# Shaping a nanobody against a bacterial peroxiredoxin

The target is a bacterial thioredoxin-dependent peroxiredoxin: MNTGDPAPDFEATTSNGEAFRLSDHRDKNVVVLFFYPQDGTPVCTKEACAFRDFYEDFVSAGAVVVGISKNGEASHQRFAAKNRLPFPLISDTGNRLRKLFGVESSFAIFPGRATYVIDRQGIVRHQFNSQFQGEKHVDEALEMVRRLASEGPSQPAVS

The starting binder is a nanobody of 120 residues: QVQLVESGGGLVQAGGSLRLSCAASGSTSSIAVMGWYRQAPGKQRELVAAIINSGTARYGDFVKGRFTISRGNAKNTVYLQMNSLSVEDTAVYYCAAANVDSETDEFQYWGQGTQVTVSS

Here is the predicted structure of the unmutated complex.
Amino acid sequence: MNTGDPAPDFEATTSNGEAFRLSDHRDKNVVVLFFYPQDGTPVCTKEACAFRDFYEDFVSAGAVVVGISKNGEASHQRFAAKNRLPFPLISDTGNRLRKLFGVESSFAIFPGRATYVIDRQGIVRHQFNSQFQGEKHVDEALEMVRRLASEGPSQPAVS
Amino acid sequence: QVQLVESGGGLVQAGGSLRLSCAASGSTSSIAVMGWYRQAPGKQRELVAAIINSGTARYGDFVKGRFTISRGNAKNTVYLQMNSLSVEDTAVYYCAAANVDSETDEFQYWGQGTQVTVSS
């Protein structure tokens, strides 16, 4: 999945018990999706907590944040409660979403850690893949979200 | 800036064991992942095992539980314990590493390799 590509649509149930469909955010929200390997590990926890610490900045700029890992819903509920995560988590137990987005492996064999910023037109505007730089996932996503907010929602396809 | 030196290779009979070591020197404070690749004559280089700072390790499918990767106490050294060796394991084994701030999640540093020869 590359910058400039249309993000593939999908539907899933979140840790909050709500349905999430990417295309429902078309013309409404910038969507930040972050794929992480596993609940509760040090880098995953640091990354999720950094998204939490900057959550109001994302929301103020018109973005929603969603985390994705292969863990089940019960694990996600415990992880979110323990770390007071204000955003939903999606269970990708069969790697369906990871494959759909083409999340690359890290160092040949480890499940990749990737963050995507998807604009209100459903286009991937930012992609970052790094196994160890958990906070950089958040910093770069927020920078792109702020850039998109300054562009405004009134960018019709005209020429 | 990081130099990797492998040791422990040699000749061993089928069914035998070898332990490979890789020592990192130079600017090593930020090494976050180390691994082993191998290349047999006429074949492409393939991942054998890799280990990250948390201790999480993963192995190529051909390993089938025969090899174990581990890190030394100083974390600048990685070992590959190879058991139940067969002739198909004959190859040059390369150590690889990457820093925590790697931009691509690909190995940055490579050793010169150590020969492992398994005789029948």

The site has two parts: a largely hydrophobic target loop from S106 to P111, and a stretch from N129 to Q133 that passes from strand into loop. The binder's CDR2 meets target I109, F110, P111 and F132, while CDR1 rests against target F107 and F132. CDR3 reaches target S106, F107 and S130 through Q133.

Numbering is sequential along each chain rather than by an antibody scheme, and both chains have an F107. All structures and outcomes here are computed, not measured. Each step mutates the parent, meaning the best design so far, and is judged against it.

## CDR3 beside target Q133

We begin with S102Y, and the binder is predicted to fall far below the parent. In the parent, this CDR3 serine hydrogen-bonds through its backbone to target Q133. The mutant cannot be placed reliably on the target, so its contacts are unknown. Tyrosine has the same backbone groups, which suggests that the trouble lies in accommodating its large ring.

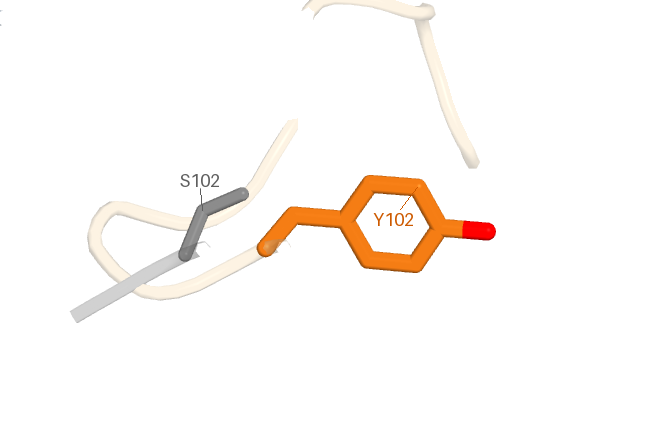
S102Y, with the old side chain gray and the new one orange; target residues, blue in close-ups, are too distant to appear here. Each close-up shows one of several predicted models, with close polar atoms joined by dashes; a bond that most other predictions lack is treated as absent in the text.

The predicted outcome of S102Q is a loss of binding, though a smaller one than with tyrosine. Again there is no dependable model to show whether the bond to target Q133 survives. Both replacements are larger than serine, so this part of CDR3 may need a small residue to keep its shape.

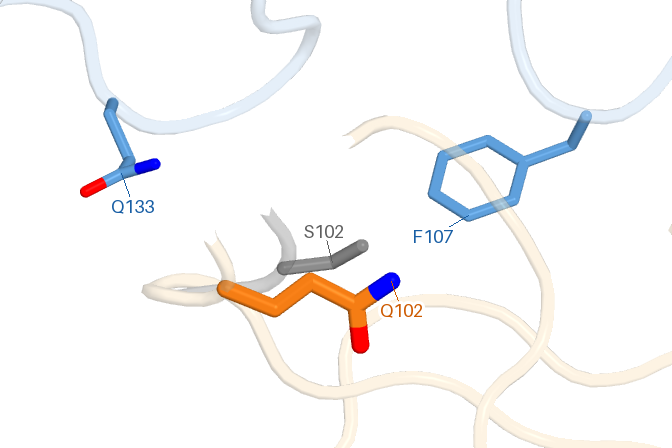
S102Q, shown with target F107 and Q133.

## CDR2 and CDR3 along the target loop

With Y59R and D105F in place, the binder is expected to do far worse than the parent. Y59 in CDR2 only grazes target I109. D105 in CDR3 hydrogen-bonds to target S106 and the backbone of Q131, pairs backbone to backbone with target F107, and lies against S130. The mutant's placement is uncertain. A phenyl ring plausibly suits these polar surroundings poorly, but the step cannot separate the two mutations.

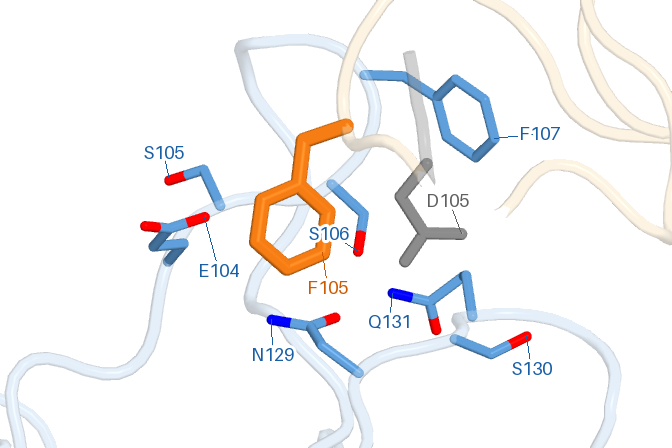
D105F, laid onto the parent's pose, among target E104 to F107 and N129 to Q131.

We assess D105N, and the modelled binder performs like the parent. Asparagine keeps the backbone pairing with target F107 and the bond to the Q131 backbone. It still touches target S106 but trades that hydrogen bond for bonds to target N129. The negative charge therefore seems dispensable when a polar group of similar size replaces it. The parent keeps D105.

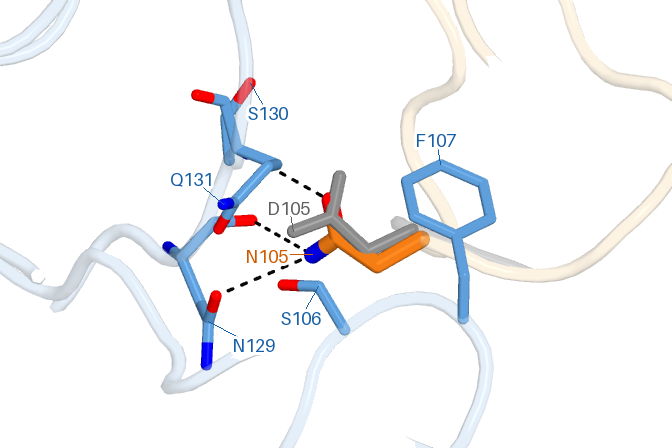
D105N, with target S106, F107 and N129 to Q131.

The computed outcome of I51V is no real change in binding. This CDR2 residue only brushes target F110, before and after, so trimming a carbon probably removes little from the interface. The mutation is not carried forward.

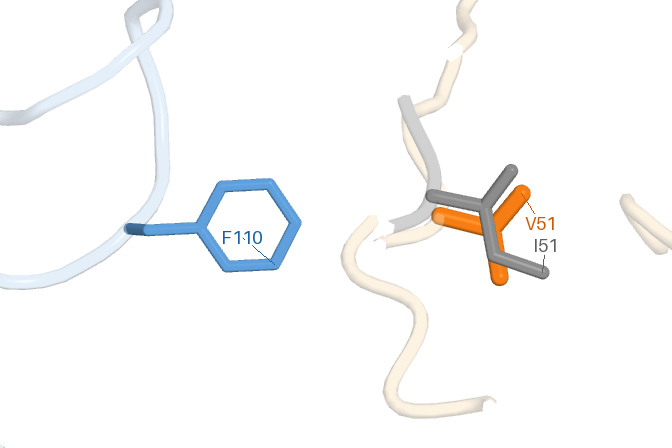
I51V beside target F110.

With D105L in place, the binder is predicted to underperform the parent. Leucine branches much as aspartate does, but its side chain cannot hydrogen-bond to target S106 or Q131. No trustworthy complex emerges, yet the contrast with asparagine suggests that polarity matters here as well as shape.

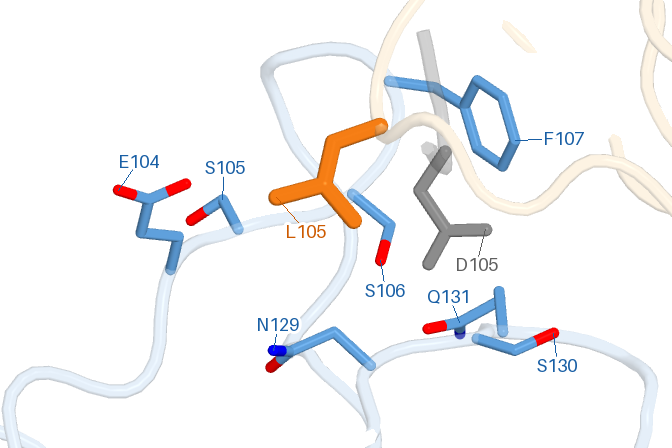
D105L among target E104 to F107 and N129 to Q131.

## Around target F107 and I109

We assess F107I in the binder's CDR3, and the prediction is far worse than for the parent. The original phenylalanine lies against the target's own F107, whereas the mutant has no well-defined binding position. Isoleucine is hydrophobic too, so the loss may reflect a need for the reach and flat face of a ring.

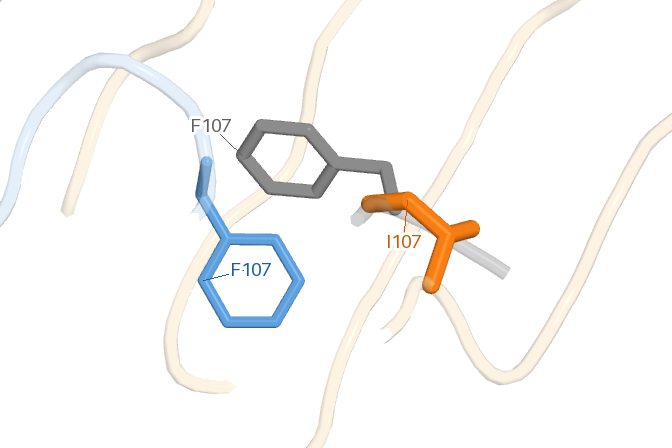
Binder mutation F107I beside target F107.

The expected outcome of A98G is a large loss of binding. A98 in CDR3 also touches target F107, and the glycine variant cannot be positioned with confidence. Glycine removes a methyl group and frees the backbone, so it could leave a gap beside the target ring, loosen CDR3, or both.

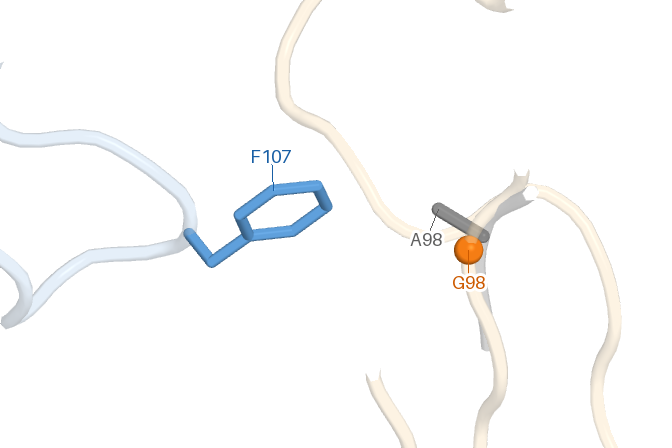
A98G beside target F107.

With R58K in place, the modelled binder falls short of the parent. R58 in CDR2 lies along target I109, F110 and P111 and hydrogen-bonds to the I109 backbone. The lysine's contacts are unresolved. Since the positive charge is conserved, arginine probably contributes through its broad guanidinium group, which can both cover a surface and donate hydrogen bonds.

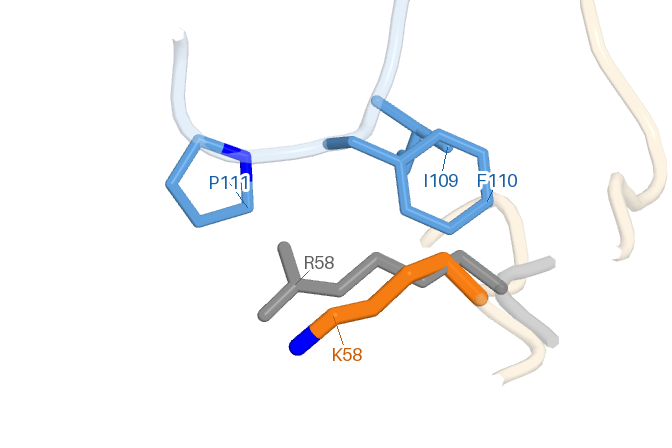
R58K, with target I109, F110 and P111.

We assess E106T, and the binder is predicted to outperform the parent. Both glutamate and threonine at this CDR3 position barely reach target F107, so direct contact does not explain the gain. Elsewhere, binder S102 now settles against target F107, which may mean that the mutation subtly reshapes CDR3. The E106T design becomes the parent.

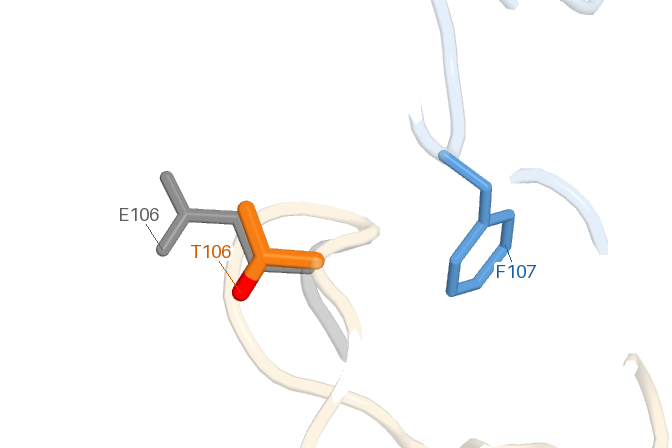
E106T, shown with target F107.

## Facing target F107 and F110

The predicted outcome of I52F together with binder F107M is a large loss of binding. In the parent, I52 in CDR2 contacts target F110 and F132, while binder F107 meets target F107. The double mutant gives no reliable complex. Losing the CDR3 ring is a reasonable suspect, given F107I, but neither mutation is tested alone.

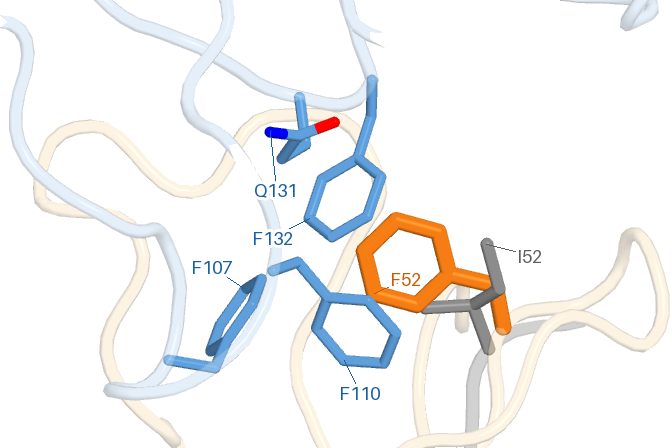
I52F, with target F107, F110, Q131 and F132.

With A50T and T106V in place, the binder is expected to trail the parent by a wide margin. A50 in CDR2 sits against target F110, and binder T106 only skims target F107. Where the new side chains would lie is uncertain. Threonine may crowd target F110, or valine may disturb CDR3 by replacing a hydroxyl with a methyl; either or both could be responsible.

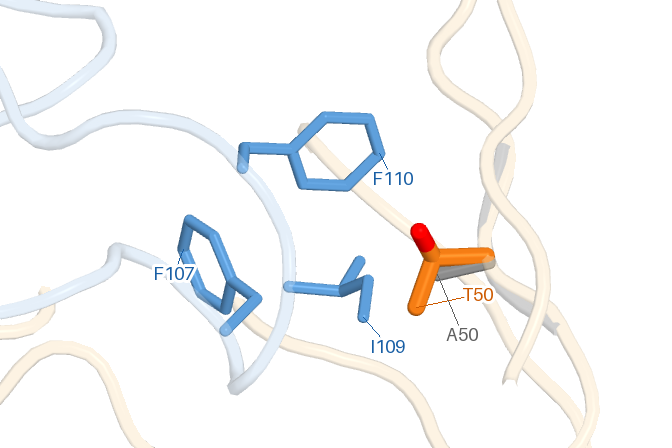
A50T, laid onto the parent's pose, with target F107, I109 and F110.

## Along target N129 to F132

We assess V100S with D105N, and the computed binder matches the parent. Serine at CDR3 position 100 keeps valine's contact with target F132. Asparagine behaves as before, bonding to target N129 in place of S106 while holding the backbones of target F107 and Q131. Position 100 thus appears to tolerate a small polar residue, at least in this pairing. Neither mutation is kept.

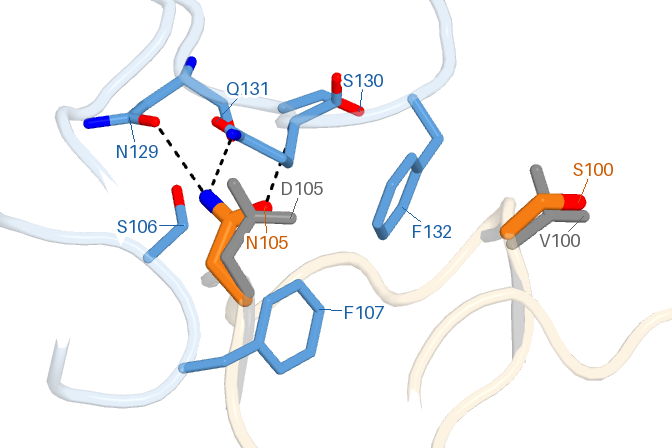
D105N and V100S, with target S106, F107 and N129 to F132.

The outcome of D105L, now on the parent carrying T106, is a large predicted loss of binding. This time the complex can be modelled. Leucine keeps the backbone pairing with target F107 and touches target E104 and S106, but the hydrogen bonds to target S106 and Q131 are gone, as is the contact with S130. This supports the inference that a polar side chain here bridges the two parts of the site.

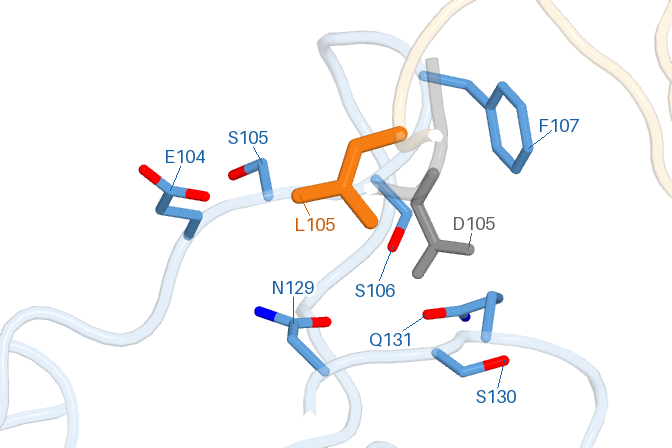
D105L, surrounded by target E104 to F107 and N129 to Q131.

With I52F and T104N in place, the binder is predicted to outperform the parent by far. F52 keeps the contacts with target F110 and F132 and extends to Q131, as a larger ring among aromatic neighbours plausibly would. In CDR3, T104 has no lasting target contact, whereas N104 lightly touches target N129. Binder framework residue L47 also gains contact with target A108.

The contacts make F52 the more obvious contributor, but the gain belongs to the pair, and both mutations are kept. In hindsight, the earlier loss with I52F and F107M more likely comes from the methionine.

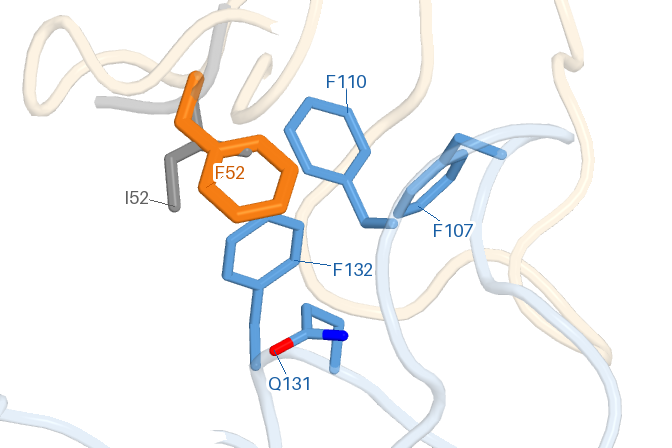
I52F among target F107, F110, Q131 and F132.

## The whole interface

The best design overall carries I52F, T104N and E106T: QVQLVESGGGLVQAGGSLRLSCAASGSTSSIAVMGWYRQAPGKQRELVAAIFNSGTARYGDFVKGRFTISRGNAKNTVYLQMNSLSVEDTAVYYCAAANVDSENDTFQYWGQGTQVTVSS

It is predicted to bind far better than the starting nanobody, with moderate confidence in the modelled interface.

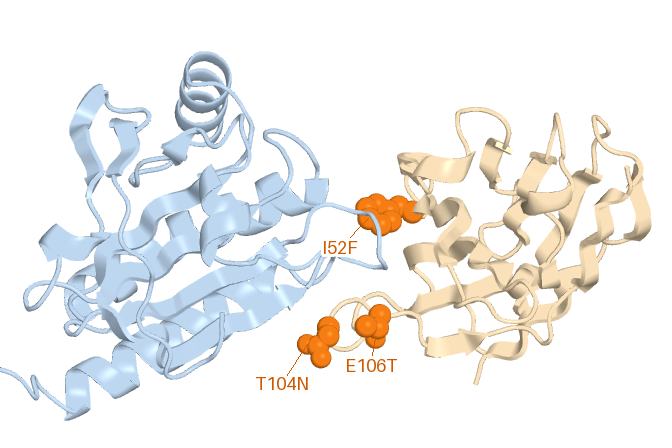
The final complex, with the target pale blue, the binder pale orange and the side chains that differ from the start as orange spheres.

The predictions favor a binder that fits closely around the target's phenylalanines. Target F107 is met by binder V33, A98, S102 and F107, with an aromatic ring preferred at 107, alanine over glycine at 98, and a small residue at 102. Target F110 is met by binder A50, F52 and R58, and target F132 by binder A32, V33 and F52. Phenylalanine at 52 is favored in combination with asparagine at 104.

Around this hydrophobic contact, the predictions favor hydrogen bonds to the target backbone, from arginine at binder position 58 and aspartate or asparagine at 105. At the edge, threonine is preferred to glutamate at 106. They argue against added bulk at 102, a hydrophobic residue at 105, lysine at 58, glycine at 98, loss of the binder's ring at 107, and the pairing of A50T with T106V.